Tuning a minibinder against ribosomal protein bS6

The target was bS6, a protein of the small ribosomal subunit, from Bacillota. Its binding site was a face of β-strands and adjoining loops, where isoleucines and aromatic rings lay among charged side chains.

Target sequence: MVNKYESIFIISPEVSEDDTKAIVEKIKGVIESHGQLESIDEWGKRKLAYPIKYHNEGYYVLVNFSSEPNFPHELERMYKITDGIIKNIIIKKDK

Starting binder, 74 residues: SELEKKLKRFIELLKRLKKYAEENKDKDIPAIAAAIADIVMERNGITKDEVKKFAKGLDPEVRKFVEDVLKELQ

All structures here were computed, and the binding outcomes were judged from those models rather than measured.

At the start, binder helix 2 lay across target Ile8, Ile10, Trp43 and Tyr60, while helix 1 covered target Ile89 and Ile91. Salt bridges reached target Glu6, Arg46 and Lys87. Each design was made from, and compared with, the best so far, called the parent.

For L13R with E72L, the prediction was improved binding. In binder helix 1, Leu13 had only grazed target Glu6, whereas the long, positive arginine formed a salt bridge with it. In helix 4, Leu72 settled against target Ala49, a nonpolar partner that glutamate had hardly reached. Either match could have helped, and both mutations were kept.

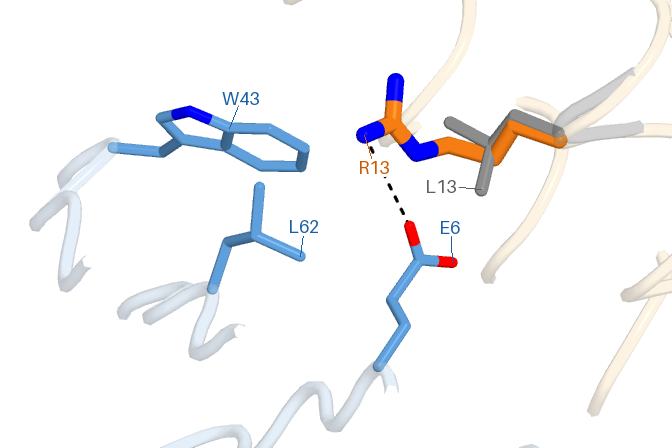
L13R near target Glu6, Trp43 and Leu62, with the old side chain gray, the new one orange and target residues blue. Here and below, any dashes link polar atoms that lie close in one sampled model; only those that persist from model to model count as bonds in the text.

A35D with I36N was flagged for lower predicted affinity. In helix 2, Asp35 gained hydrogen bonds to target Tyr60 and the Ala49 backbone, but Asn36 lost the isoleucine's packing against target Ile8 and Tyr60. The new bonds probably did not repay the cost of stripping water from polar groups on a largely hydrophobic surface. The parent was retained.

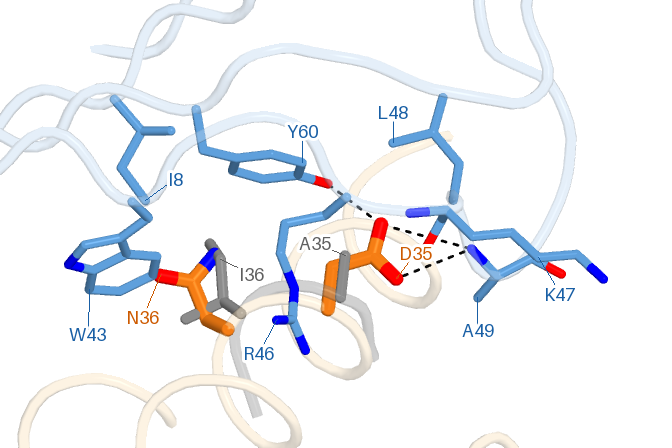
A35D and I36N among target Ile8, Trp43, Leu48, Ala49 and Tyr60.

The predicted call on Y20Q, D28A and D38I was greatly reduced binding. In the parent, binder Tyr20 had covered target Ile89 and Ile91, while Asp28 and Asp38 in helix 2 paired with target Lys87 and Arg46, respectively. Removing the ring and both charges plausibly cost these interactions, but the mutant could not be placed reliably, so its contacts were unknown. It was discarded.

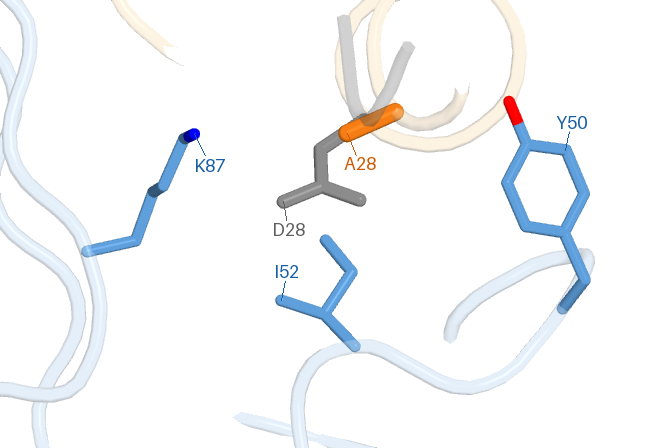
D28A, laid onto the parent's pose, near target Tyr50, Ile52 and Lys87.

D28R with I32V was classified by the modelling as strongly affinity-reducing. Reversing the charge at binder position 28 broke the salt bridge to target Lys87, and the arginine lay against target Tyr54 and His55 instead. A turn along the helix, the shorter Val32 gave up close packing with target Ile10, Ile52, Lys87 and Ile89. Neither mutation was kept.

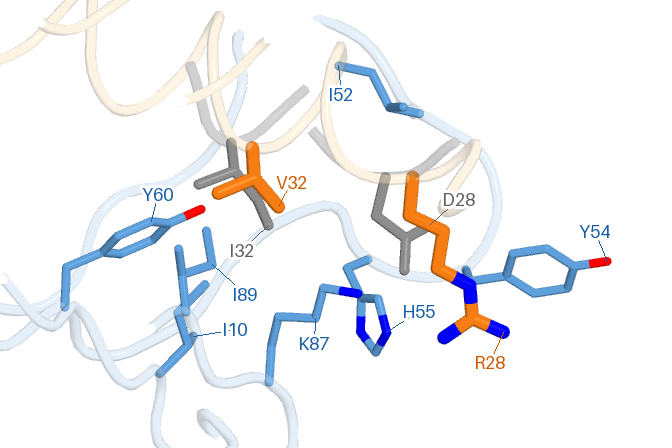
D28R and I32V with target Ile10, Ile52, Tyr54, His55, Lys87 and Ile89.

When R16N, P30W and I36L were put into the binder, predicted affinity held about level. Asn16 in helix 1 lost the salt bridge to target Glu6, and binder Leu36 kept target Trp43 but not Ile8 or Tyr60. The broad ring of Trp30, early in helix 2, met target Tyr50 and may have offset those losses. The parent stayed.

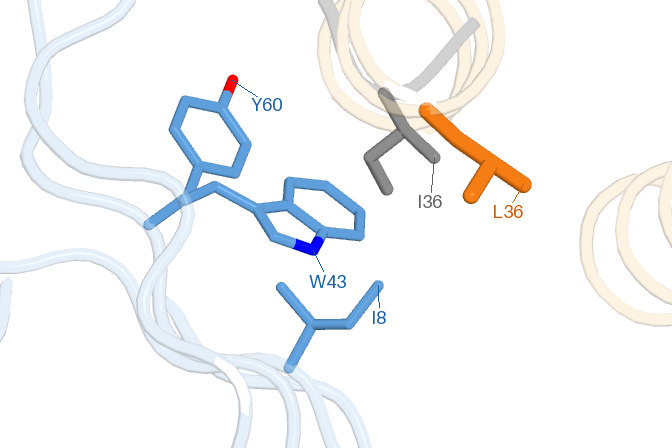
I36L beside target Ile8, Trp43 and Tyr60.

In the mutant carrying K27P and D49E, computed binding was preserved. Binder loop residue 27 hydrogen-bonded to target Tyr50 through its backbone, and proline maintained that bond. Position 49 in helix 3 had no lasting target contact with either acid. The mutations were not carried forward.

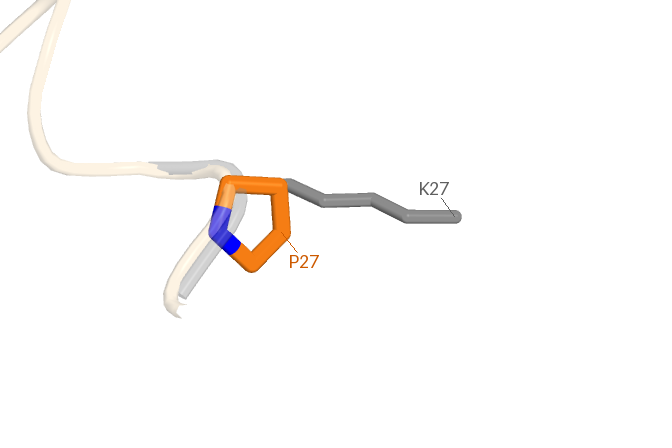
K27P, with no target residue close enough to be drawn.

For I32A with D38E, the prediction was poorer binding. Binder Ala32 was too short to fill the isoleucine's place among target Ile10, Ile52 and Ile89, and binder Glu38 lost the salt bridge to target Arg46. As with valine earlier, lost hydrophobic bulk at position 32 was a likely cause. The design was set aside.

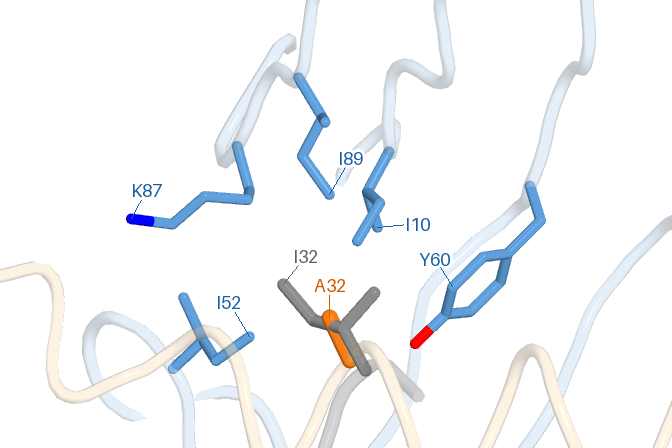
I32A among target Ile10, Ile52, Tyr60, Lys87 and Ile89.

A35T, D38E and I39V, all in helix 2, were flagged for higher predicted affinity. Thr35 kept the alanine's packing against target Arg46 and Tyr60 and added a hydrogen bond to that tyrosine, without the charge aspartate had brought. Binder Glu38 let go of target Arg46, while Val39 kept target Trp43 and Arg46 but lost Tyr60. The threonine hydroxyl seemed the likeliest benefit, though it was not tested alone. This design became the parent.

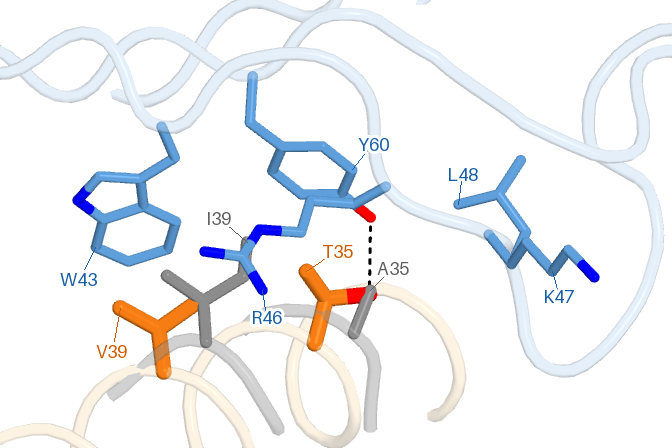
A35T and I39V near target Trp43, Arg46 and Tyr60.

The predicted call on R13L, V39I and L72V was much weaker binding. Restoring binder Leu13 removed the salt bridge to target Glu6, and the shorter Val72 reached target Ala49 but no longer Tyr50. Binder Ile39 had the same partners as valine, which suggested that positions 13 and 72 mattered more. The parent was retained.

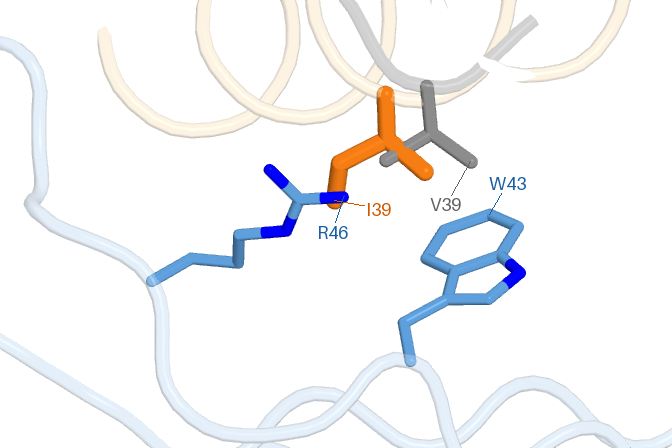
V39I beside target Trp43 and Arg46.

E12K with I36A was classified by the modelling as affinity-enhancing. Position 12 in helix 1 made no steady target contact before or after. Binder Ala36 still touched target Trp43 but released Ile8, which binder Ile32 picked up while leaving target Ile52. Binder Ile29 also regained target Ile89. A small nonpolar residue at 36 may have let helix 2 seat better, although the charge change could have contributed. Both mutations were kept.

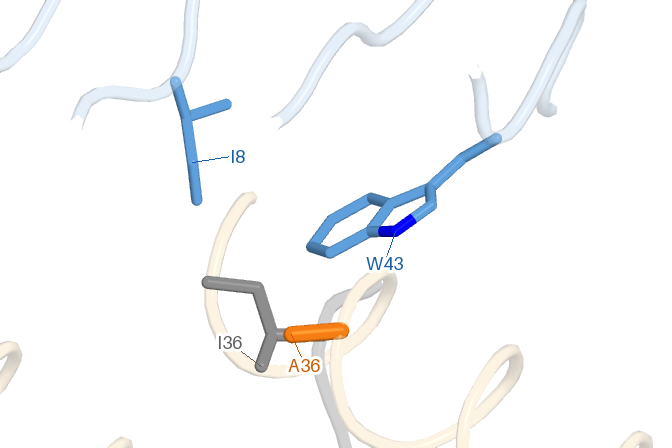
I36A beside target Ile8 and Trp43.

When T35F, A36W and E38L were put into helix 2, predicted affinity fell sharply. Phe35 added contact with target Leu48 but lost the hydrogen bond to Tyr60, and Leu38 lacked the salt bridge to target Arg46 that glutamate made in this parent. Binder Trp36 hydrogen-bonded to target Glu6, which lost its pairing with binder Arg16. Adjacent large rings probably crowded the interface, and the design was dropped.

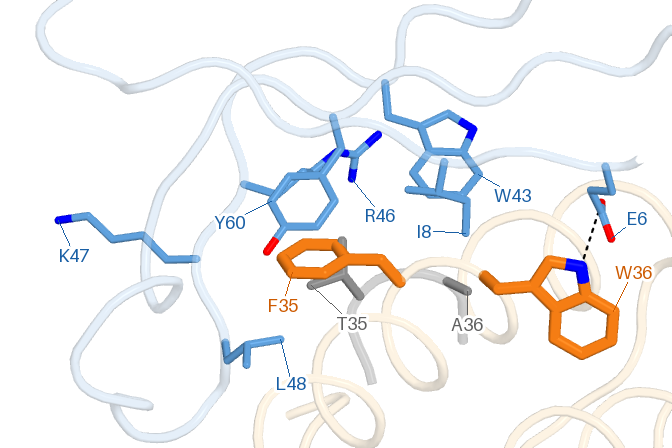
T35F and A36W among target Glu6, Trp43, Arg46, Leu48 and Tyr60.

In the mutant carrying K27F and I29F, computed binding was greatly diminished. The backbone bond from binder residue 27 to target Tyr50 survived again. Phe29 in helix 2, however, left target Ile89 and only brushed Tyr50, suggesting that a flat ring did not fit where branched isoleucine had. The parent stayed.

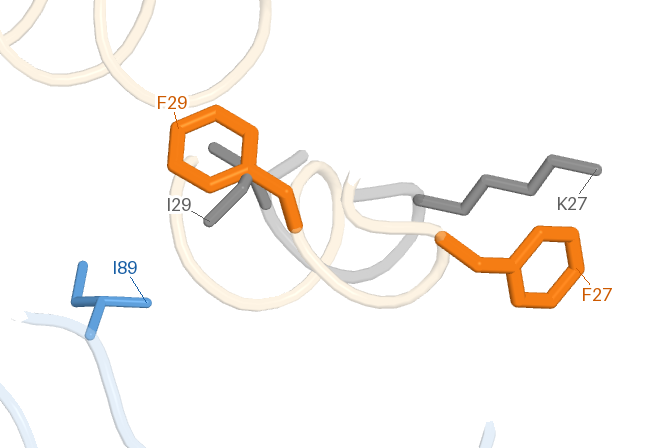
K27F and I29F with target Ile89.

For I29F with L72M, the prediction was far poorer binding. Binder Phe29 again abandoned target Ile89, and the flexible Met72 failed to hold the leucine's contacts with target Ala49 and Tyr50. The repeated drop pointed toward I29F, without excluding a cost from methionine. Neither was kept.

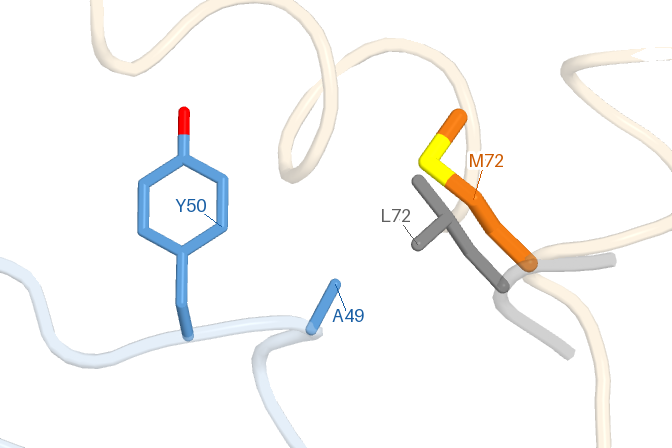
L72M near target Ala49 and Tyr50.

E42D, R43I and L72F were flagged for much lower predicted affinity. Late in helix 2, the shorter Asp42 lost the salt bridge to target Arg46, and uncharged Ile43 lost the one to target Asp41. Binder Phe72 kept target Ala49 but not Tyr50. The missing charge pairs offered a reasonable explanation, and the parent was retained.

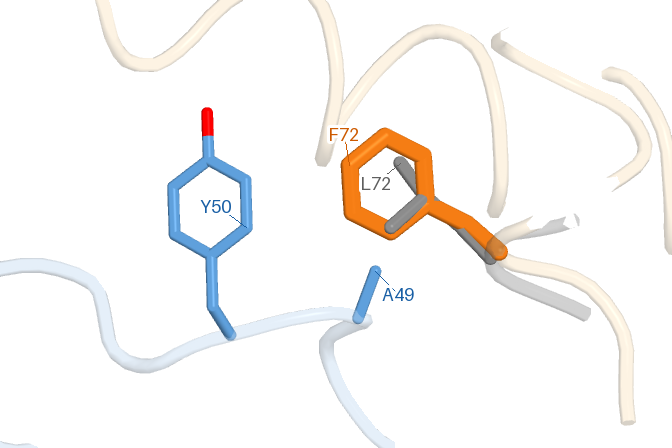
L72F near target Ala49 and Tyr50.

The predicted call on L17F, Y20K and A31Y was greatly reduced binding. Some contacts in helix 1 grew: Phe17 lay against target Ile8, Ile89 and Ile91, and Lys20 kept the tyrosine's partners while bonding to the backbone of target Ile90. Yet binder residues 27 and 31 lost their backbone hydrogen bonds to target Tyr50, and binder Arg16 lost its salt bridge to target Glu6. Added bulk may have shifted the binder out of register. The design was discarded.

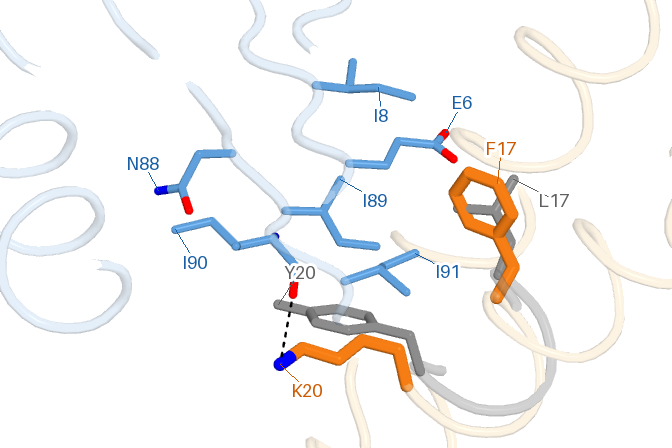
L17F and Y20K near target Glu6, Ile8, Ile89, Ile90 and Ile91.

L14M, L58V and K71E were classified by the modelling as affinity-enhancing. These binder positions, in helix 1, a loop and helix 4, had no persistent target contact before or after. Binder Arg16 gained packing against target Glu6, but some contacts with target Arg46 and Tyr50 disappeared, so the contacts did not explain the gain. The design became the parent.

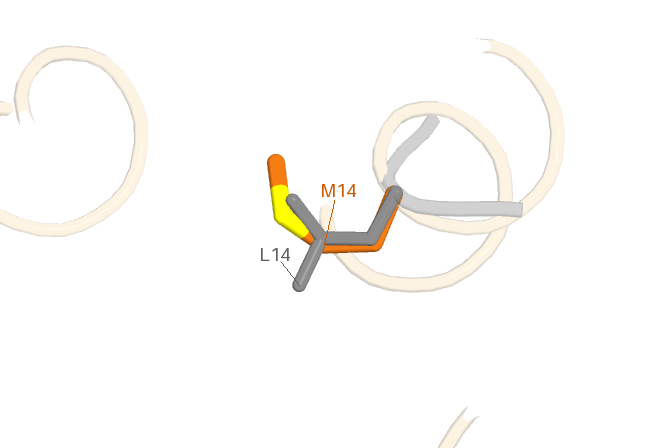
L14M, with no target residue close enough to be drawn.

When Y20G and D28P were put into the binder, predicted affinity fell steeply. Gly20 had no side chain to cover target Ile89 and Ile91, and Pro28 had no charge to pair with target Lys87. The backbone bonds to target Tyr50 also vanished, perhaps because glycine and proline altered the helices. The parent stayed.

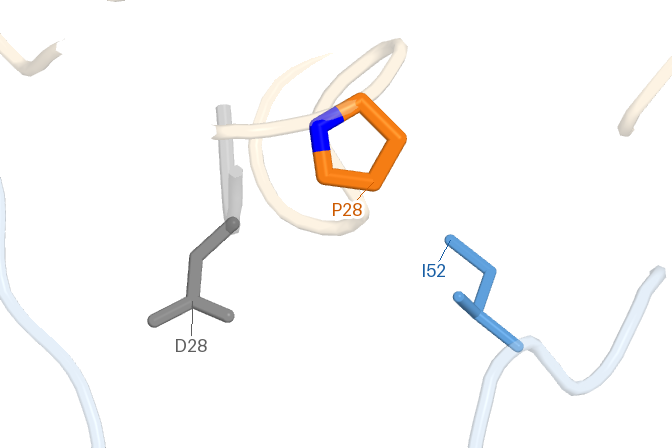
D28P near target Ile52, with the parent laid onto the new pose.

The best design overall therefore carried E12K, L13R, L14M, A35T, I36A, D38E, I39V, L58V, K71E and E72L. Its interface was modelled with confidence, and it was predicted to bind far better than the start.

Final sequence: SELEKKLKRFIKRMKRLKKYAEENKDKDIPAIAATAAEVVMERNGITKDEVKKFAKGVDPEVRKFVEDVLELLQ

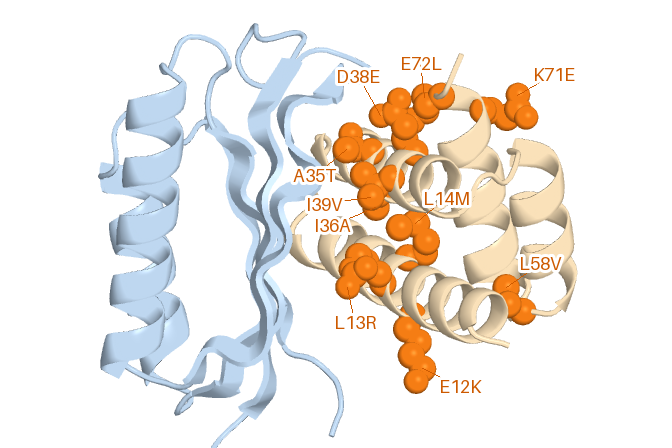
The final complex, with the target pale blue, the binder pale orange and side chains that differ from the start as orange spheres.

Because mutations always came in groups, the preferences at single positions remained inferences. The predictions favored a closely fitted hydrophobic center, with binder Tyr20 over target Ile89 and Ile91, Ile29 against target Ile89, Ile32 against target Ile8 and Ile10, and, off to the side, Leu72 on target Ala49. Facing target Trp43 and Tyr60, they favored small binder residues: a hydrogen-bonding Thr35, Ala36 and Val39.

Around that center, the predictions favored complementary charges: binder Arg13 and the more replaceable Arg16 for target Glu6, Asp28 for target Lys87, Glu42 for target Arg46, and Arg43 for target Asp41. They disfavored designs that shortened binder Ile32, removed Tyr20 or Asp28, put aspartate and asparagine at 35 and 36, or placed large rings at 29, 31, 35 or 36, even when those changes made new contacts of their own.